# Recognition of Ferrous Iron Transport Protein A by a Nanobody

The target is ferrous iron transport protein A from a member of the Bacillota, a small protein associated with bacterial iron uptake; the chain studied may be one domain of it. The binder is a nanobody, a single antibody domain that recognizes its target mainly through three loops, CDR1 to CDR3. Models of the complexes supply both the structures and the predicted effects on binding; nothing here is measured.

Target sequence: MTLDLIKRGQCFKINRIDNETVRSQAIRFGIAEGEWLTCEEVVPAGPIVIRKNRQQIAMGRQLAKEISISLN

Starting binder sequence: DVQLVESGGGLVQAGGSLRLSCAASGFTFSSYSMYWGRQAPGKGREWVSGIESGDGSTAYASSVKGRFTISRDNAKNTLYLQMNNLKPEDTALYYCVKGSDNGNIIYSRTGGLFYWGQGTQVTVSS

Predicted starting complex, target first:
């Protein structure tokens, strides 16, 4: 499934990010393939907010559609 | 300077309707997704609705879906929330919220990811 379908509170693993530009941006914020992360918020018609350690990272829905994930 | 000025709140009986407005300035309104949030007494903030900058797609929290309608008028730099069939649990301070949606990863460090207005009070009596 893709990250844009995530629900608040779900833990997920990044399987792959095929878009090279998206992958490069994600790595800068510590979001890489194989990482386990938690969805903090899902803003209606807005970004997916991911929690990594103490950081919150907002990701637009268009970018989230390009990120393959697995649920726990 | 980003400014968001909410209006249209008030006291209304259950089953009634209100239309909230948010006058926006200090940024290119049409380029940003916009949202409504609310905070009921003694509770945390919650998202109510959003509208995307691009195709104008809308989404709603399950608690308001079918009763509330978000809209925007880019020519007037104004965001709206039509609230119908109001219930006492809708009583809250309603906030206009500006996003930072530019299609890139948006990163929060120590500040908020969103800009929130001062809010307009909606009180629904039973």
């Amino acid at each position: 499934m893709t990250l844009d379908l995530i629900k608040r509170g779900q833990c997920f693993k990044i399987n792959r990010i095929d878009n090279e530009t998206v992958r490069s941006q994600a790595i800068r914020f510590g979001i890489a393939e194989g990482e386990w992360l938690t969805c903090e918020e899902v803003v209606p018609a807005g970004p997916i907010v991911i929690r990594k350690n103490r950081q919150q990272i907002a990701m637009g829905r268009q970018l989230a559609k390009e990120i393959s994930i697995s649920l726990n | 300077d980003v400014q968001l000025v909410e209006s249209g709140g008030g006291l209304v009986q259950a089953g009634g309707s209100l239309r909230l407005s948010c006058a926006a300035s200090g940024f290119t309104f049409s380029s940003y997704s916009m949202y409504w949030g609310r905070q009921a007494p003694g509770k945390g903030r919650e998202w109510v609705s959003g509208i995307e900058s691009g195709d104008g797609s809308t989404a709603y929290a399950s608690s308001v879906k079918g009763r509330f309608t978000i809209s925007r008028d880019n020519a007037k730099n104004t965001l709206y929330l039509q609230m119908n069939n109001l219930k006492p649990e809708d009583t809250a301070l309603y906030y206009c919220v500006k996003g930072s949606d530019n299609g890139n990863i948006i990163y929060s460090r120590t500040g908020g990811l969103f800009y929130w207005g001062q809010g307009t009070q909606v009180t629904v009596s039973s």

Residues are numbered sequentially along each chain, not by an antibody scheme. The site on the target is largely apolar. In the starting model, the binder's Y35 in CDR1 lies against the target's V43, G46 and P47. W47, a framework residue, rests on V43 and P44 and hydrogen-bonds to E41. In CDR2, E52 touches A45, and A59 covers P44 and A45. In CDR3, L113 meets V49 and A58, while F114 meets V43 and P47.

Each mutant below is built on the best design so far and compared with it.

## 1. I51Y/I105A/Y107H

The binder bearing I51Y in CDR2 with I105A and Y107H in CDR3 is predicted to engage the target about as tightly as the best design so far, which stays unchanged. Y51 grazes the target's A45, just as I51 does. I105 makes only light contact with Q25, A58, M59 and L63; A105 instead forms a backbone hydrogen bond with G60. H107 gives up slight contacts with F29, Q56 and I57 for a backbone hydrogen bond with A58. G103 also gains a backbone bond with L63, while E52 loses A45. These gains and losses may offset one another, but the three substitutions cannot be judged separately.

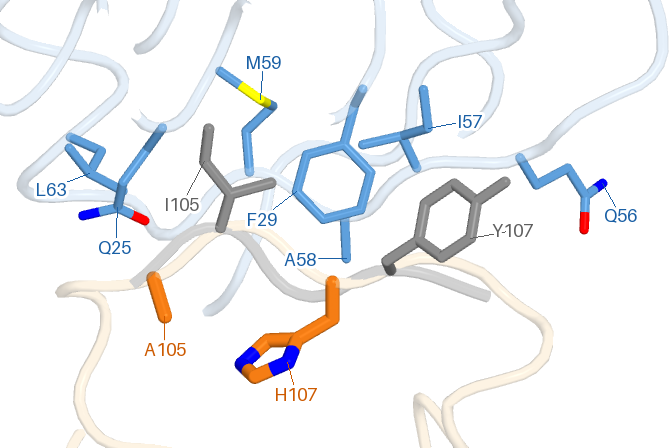
I105A and Y107H near the target's Q25, F29, A58 and L63, with the old side chains gray, the new ones orange and the target's residues blue. These views use one predicted model apiece and draw its polar contacts as dashes; the text follows the consensus of the predictions, so the two can differ.

## 2. F114I

The substitution F114I, near the end of CDR3, is likely a setback by the model's estimate, and it is not carried forward. F114 places an aromatic ring against the target's V43 and P47. The model does not settle on a reliable placement for the I114 mutant, so its contacts cannot be read. Isoleucine is apolar too, but it lacks the ring, and the loss of that broad, flat surface may be what matters.

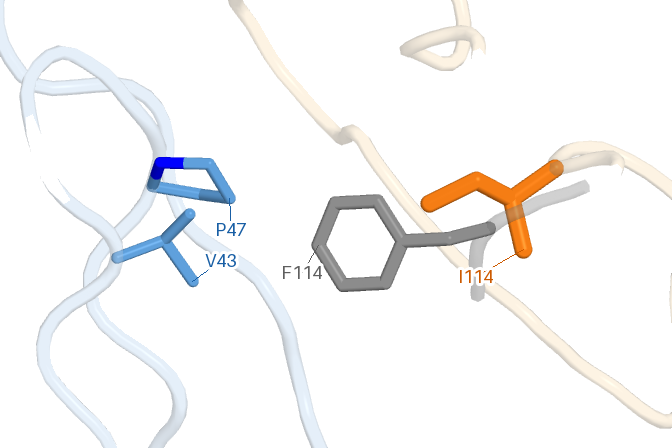
F114I, with the mutant laid onto the earlier design's pose, beside the target's V43 and P47.

## 3. Y35F/I105V/I106V

Per the model, Y35F in CDR1 together with I105V and I106V in CDR3 probably lowers affinity for the target, so the previous design is kept. Y35 sits on the target's V43, G46 and P47. I105 lightly touches Q25, A58, M59 and L63, and I106 lightly touches I57 and A58. The mutant's interface is not modelled with confidence, which leaves no new contacts to compare. Each substitution trims a side chain only a little, and the trial cannot show which one matters.

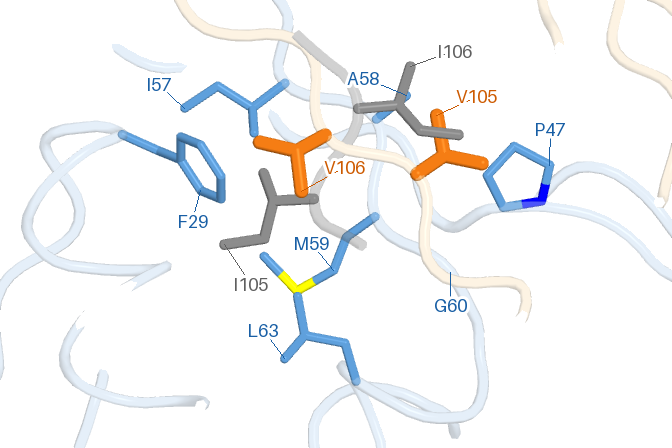
I105V and I106V near the target's F29, I57, A58, M59 and L63.

## 4. I105G

Predicted binding to the target is improved under I105G, a single substitution in CDR3, and this mutant becomes the best design so far. I105 offers the target's Q25, A58, M59 and L63 only light contact. G105 has no side chain to offer, but its backbone forms a hydrogen bond with the target's G60. The inference is that little is lost with the isoleucine side chain, and that the smaller residue lets the loop's backbone do the work.

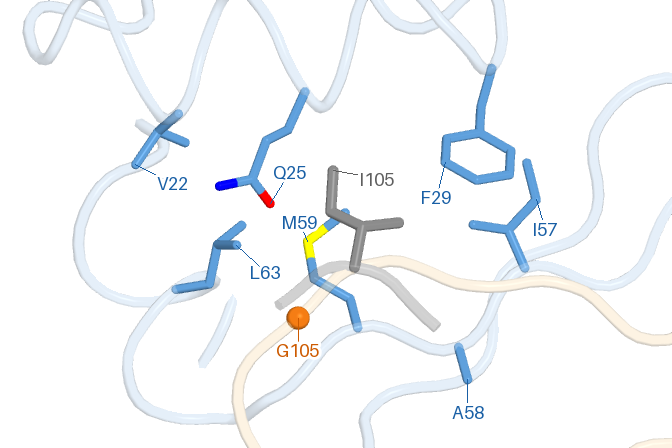
I105G near the target's Q25, A58, M59 and L63.

## 5. Y107D

For Y107D, in CDR3, the model's affinity call is down, and by a large margin; the I105G design remains the reference. In that design Y107 packs against the target's A58 and also shares a backbone hydrogen bond with it. The D107 mutant has no dependable modelled pose, so the fate of both contacts is unknown. Aspartate replaces a large aromatic side chain with a small, charged one, a likely poor match for the apolar surface at A58.

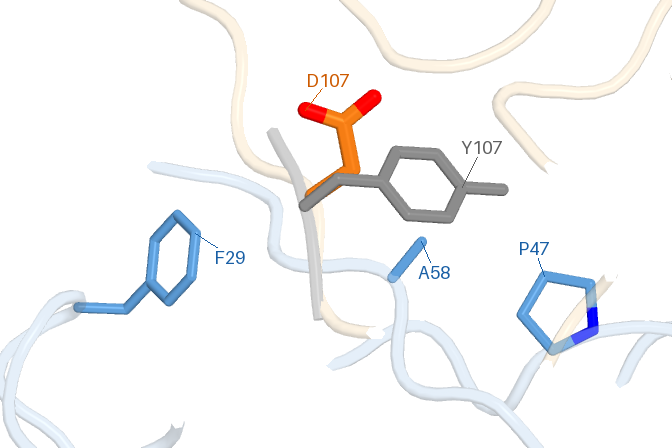
Y107D near the target's F29, P47 and A58.

## 6. G103S

The binder bearing G103S, early in CDR3, is predicted to engage the target more tightly than the best design so far, and it takes that place. The substituted position itself changes little: G103 and S103 alike only skim the target's G60 and R61. The visible gain lies elsewhere in the loop, where the backbone of I106 now hydrogen-bonds to the target's Q25. That bond may contribute, but the contacts do not show how the serine would bring it about.

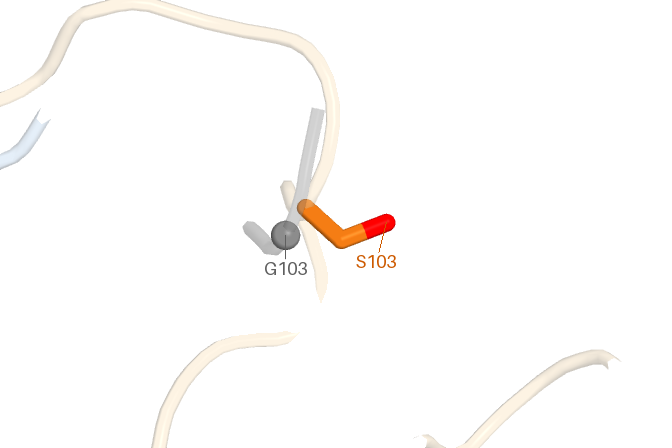
G103S in CDR3, with no target residue close enough to be drawn.

## 7. G50V

G50V, in CDR2, is likely a severe setback in the model's estimate, and the design with S103 is retained. G50 comes only lightly against the target's P44 and A45. With V50 the model gives no trustworthy placement, so no replacement contacts can be described. Valine is bulkier than glycine, and there may be no room for the extra side chain where the binder runs close to the target.

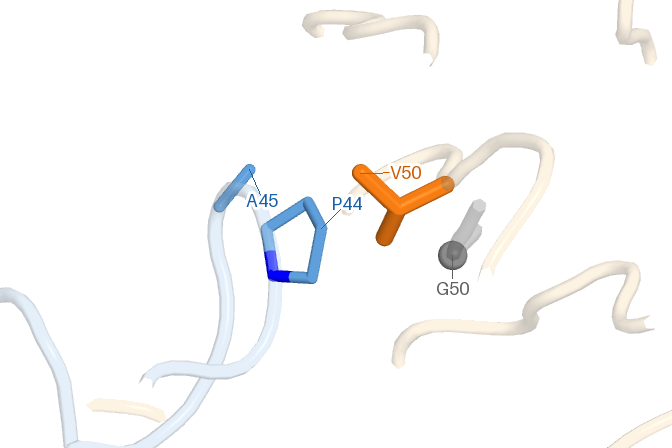
G50V near the target's P44 and A45.

## 8. Y35P

Per the model, Y35P in CDR1 probably lowers affinity for the target, and the substitution is dropped. In the best design so far, Y35 packs against the target's V43 and G46. P35 still meets V43 but no longer reaches G46. Proline is smaller and has no aromatic ring, so it plausibly covers less of this surface.

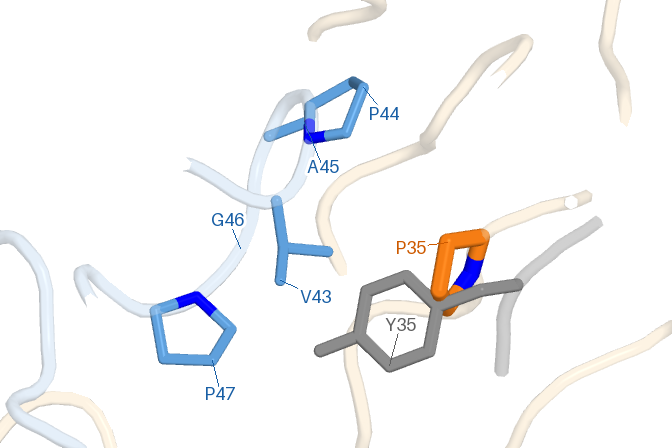
Y35P near the target's V43, P44, A45, G46 and P47.

## 9. Y35E

Predicted binding to the target is badly impaired under Y35E, at the same CDR1 position, and the tyrosine is kept. Y35 again starts from its contacts with the target's V43 and G46. The model cannot place the E35 mutant with confidence. Glutamate would bring a negative charge to an apolar patch, which offers it no obvious partner.

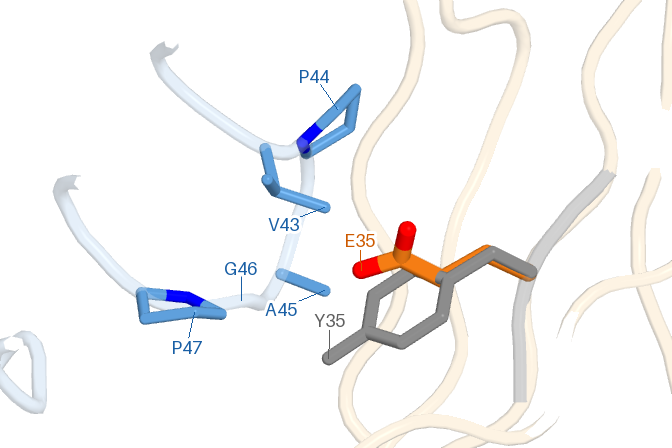
Y35E, with the mutant laid onto the earlier design's pose, near the target's V43, P44, A45, G46 and P47.

## 10. L113K

For L113K, in the later part of CDR3, the model's affinity call is down, so L113 stays. L113 packs on the target's V49, Q56 and A58; K113 holds no steady contact with the target. S103 gains backbone hydrogen bonds with R61 and Q62 and packs on Q62. In exchange, S108 loses its packing and hydrogen bond with Q55, along with a side-chain hydrogen bond to the backbone of Q56. A charged lysine is a poor substitute for leucine on apolar V49 and A58, and the new contacts apparently do not compensate.

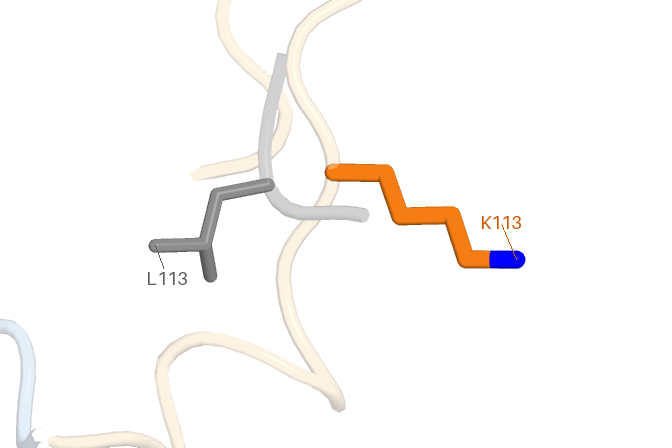
L113K, with the old binder laid onto the new pose and no target residue close enough to be drawn.

## 11. L113F

The binder bearing L113F is predicted to engage the target less tightly than the best design so far, and it is not adopted. F113 keeps the contacts of L113 with the target's V49, Q56 and A58 and adds I57. R109 also gains packing and hydrogen bonds with Q56. Against this, the backbone of I106 loses its hydrogen bond to Q25, and S108 loses Q55. The larger ring may fit locally at the expense of its neighbors, since extra packing at 113 brings no predicted benefit.

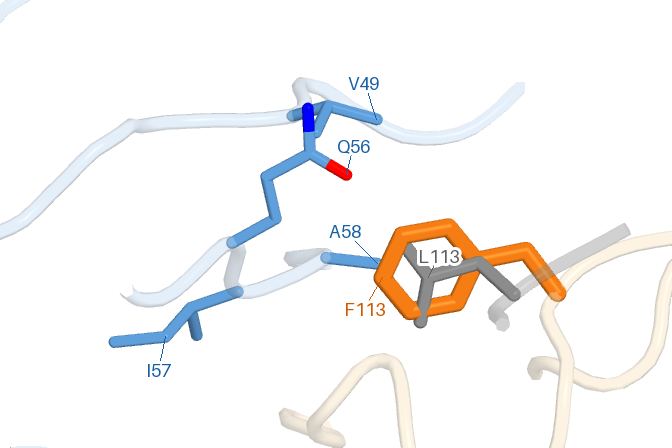
L113F near the target's V49, Q56, I57 and A58.

## 12. S57F/S108P/L113K

S57F in CDR2, joined with S108P and L113K in CDR3, is likely an improvement by the model's estimate, and the triple mutant is carried forward. S57 only skims the target's A45, whereas F57 packs on A45 and R61. S108 gives up its contacts with Q55 and Q56, and P108 packs on F29 instead. K113 again finds no steady partner. E52 gains a salt bridge with R61 and a hydrogen bond to Q62, and S103 gains a backbone bond with Q62. The I106 backbone bond to Q25 and the packing of F114 on V43 are lost. L113K alone is predicted to weaken the earlier design, so the benefit probably depends on the other substitutions, though neither is tested alone.

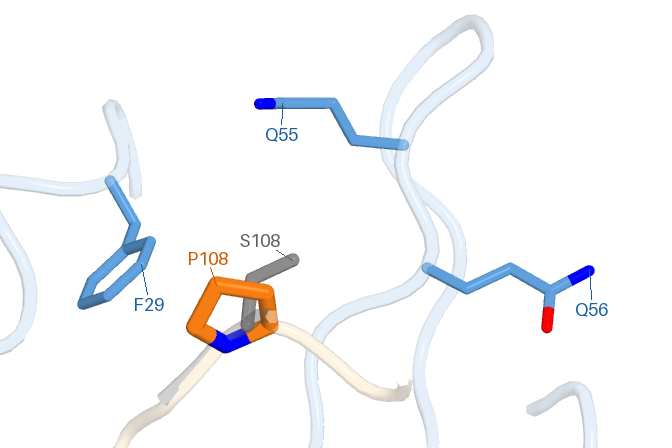
S108P near the target's F29, Q55 and Q56.

## 13. Y107S

Per the model, Y107S in CDR3 probably lowers affinity for the target sharply, and Y107 is retained. Y107 packs on the target's A58 and shares a backbone hydrogen bond with it. S107 keeps the backbone bond but loses the packing, while F114 regains V43. The backbone bond alone is evidently not enough in the model; the large aromatic side chain seems to matter as well.

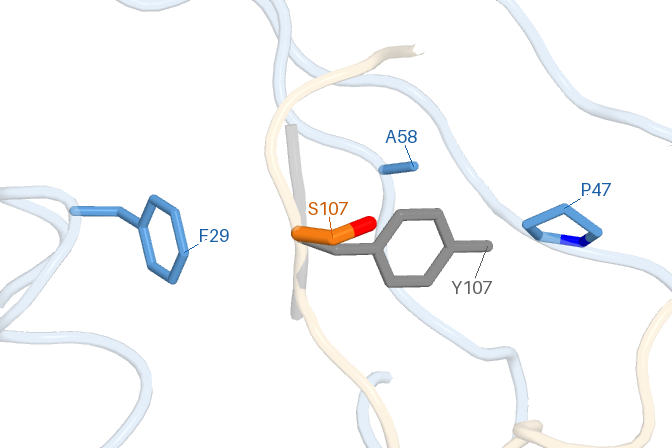
Y107S near the target's F29, P47 and A58.

## 14. I106Y

Predicted binding to the target is severely impaired under I106Y, also in CDR3, and the isoleucine remains. I106 packs among the target's Q25, A26, F29, M59 and L63. Y106 contacts Q62 instead, and the whole pose shifts. Y107 and P108 move onto Q25, with P108 also meeting L63, but E52 and S103 lose their contacts with Q62. Tyrosine is probably too large and too polar for the mostly apolar place that isoleucine fills.

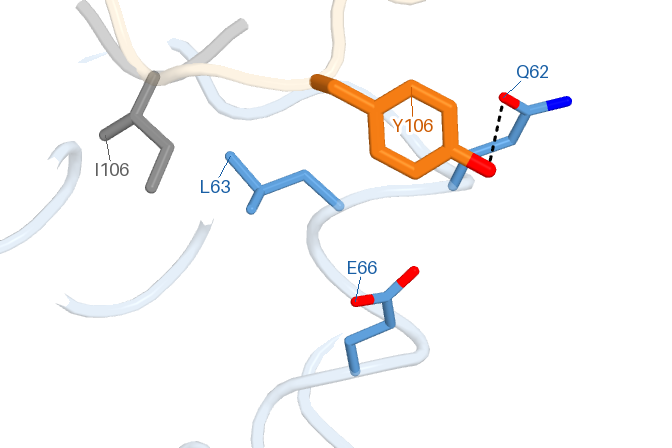
I106Y, with the old binder laid onto the new pose, near the target's Q62, L63 and E66.

## 15. R109Y

For R109Y, in CDR3, the model's affinity call is up, and by a large margin; the mutant becomes the best design so far. R109 forms a salt bridge with the target's E41, packs on V49 and Q56, and hydrogen-bonds to Q56 through both side chain and backbone. Y109 gives up the salt bridge but keeps the packing and the backbone bond, and adds A58. The I106 backbone bond to Q25 returns, while W47 loses its hydrogen bond to E41 and E52 loses its bond to Q62. An aromatic side chain may suit V49 and A58 better than a charged one.

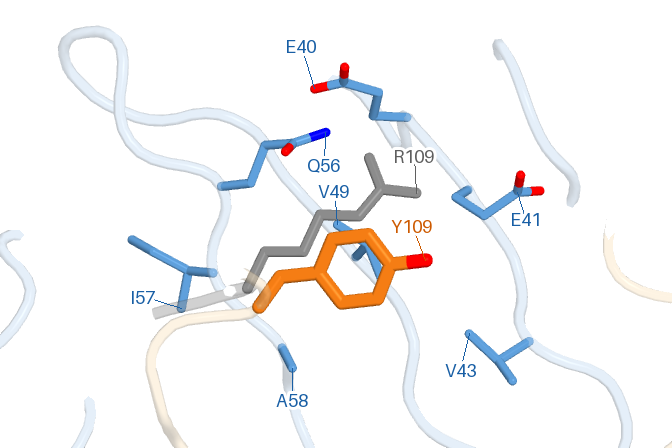
R109Y near the target's E41, V49, Q56 and A58.

## 16. I106L

The binder bearing I106L is predicted to engage the target less tightly than the best design so far, which therefore stands. I106 packs on the target's Q25, A26, F29, M59 and L63, and its backbone hydrogen-bonds to Q25. L106 keeps all of that packing and adds I57, but the backbone bond disappears. Leucine matches isoleucine in size and polarity but differs in shape, and that difference may be enough to disturb the loop.

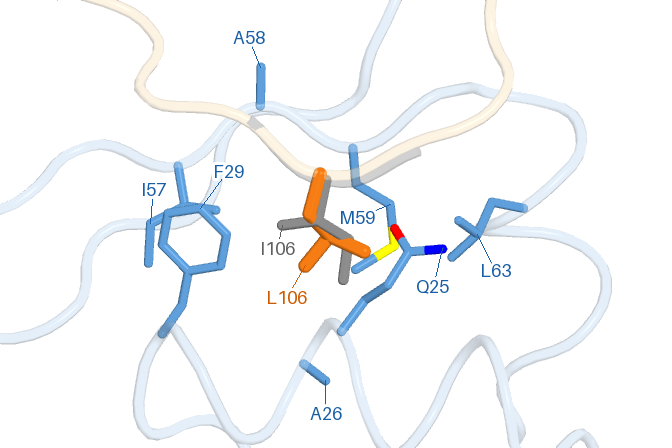
I106L near the target's Q25, A26, F29, M59 and L63.

## The resulting complex

The overall best is the R109Y mutant. It differs from the starting design by S57F, G103S, I105G, S108P, R109Y and L113K, and is predicted to bind far more tightly.

Final binder sequence: DVQLVESGGGLVQAGGSLRLSCAASGFTFSSYSMYWGRQAPGKGREWVSGIESGDGFTAYASSVKGRFTISRDNAKNTLYLQMNNLKPEDTALYYCVKGSDNSNGIYPYTGGKFYWGQGTQVTVSS

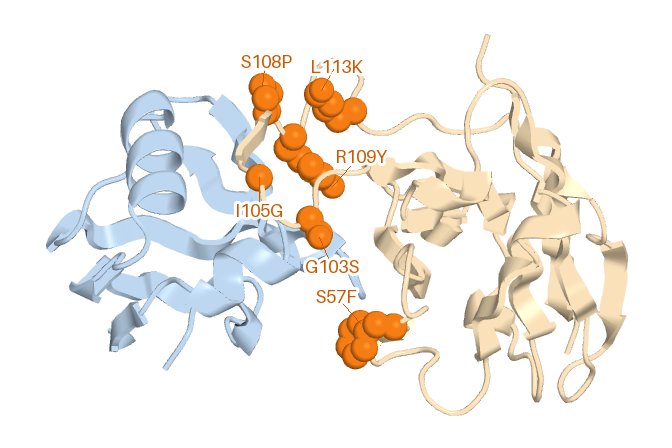
The whole final complex, with the target pale blue, the binder pale orange and the side chains that differ from the start shown as orange spheres.

## What this target wants from a binder

The predictions favor an apolar and aromatic surface, supported by backbone hydrogen bonds from CDR3. At 106, isoleucine fills the place formed by the target's Q25, A26, F29, M59 and L63; leucine and tyrosine are both predicted to be worse. At 107, a large aromatic side chain against A58 is favored over aspartate or serine. Histidine appears there only in a mixed mutant with no net change. At 109, tyrosine on V49, Q56 and A58 is strongly preferred to arginine, despite the lost salt bridge.

Tyrosine at 35, facing V43 and G46, is favored over proline and especially glutamate; phenylalanine is not tested alone. Phenylalanine at 114 is preferred to isoleucine. Small residues suit two positions: glycine at 50, where valine is predicted to be very harmful, and glycine at 105, beside G60. Serine at 103 is also favored over glycine, though for no clear reason.

Some lessons stay tentative. F57 on A45 and R61, and P108 on F29, arrive together with K113, so their separate values are unknown. Lysine at 113 touches nothing steadily and is predicted to be harmful on its own in the earlier design, so it is better seen as tolerated in this combination than as a feature to copy. The salt bridge between the binder's E52 and the target's R61 is a plausible aid, but E52 itself is never varied.

What the predictions advise against is charge facing the apolar patches, bulk at position 50, and changes to the side chain at 106, even conservative ones.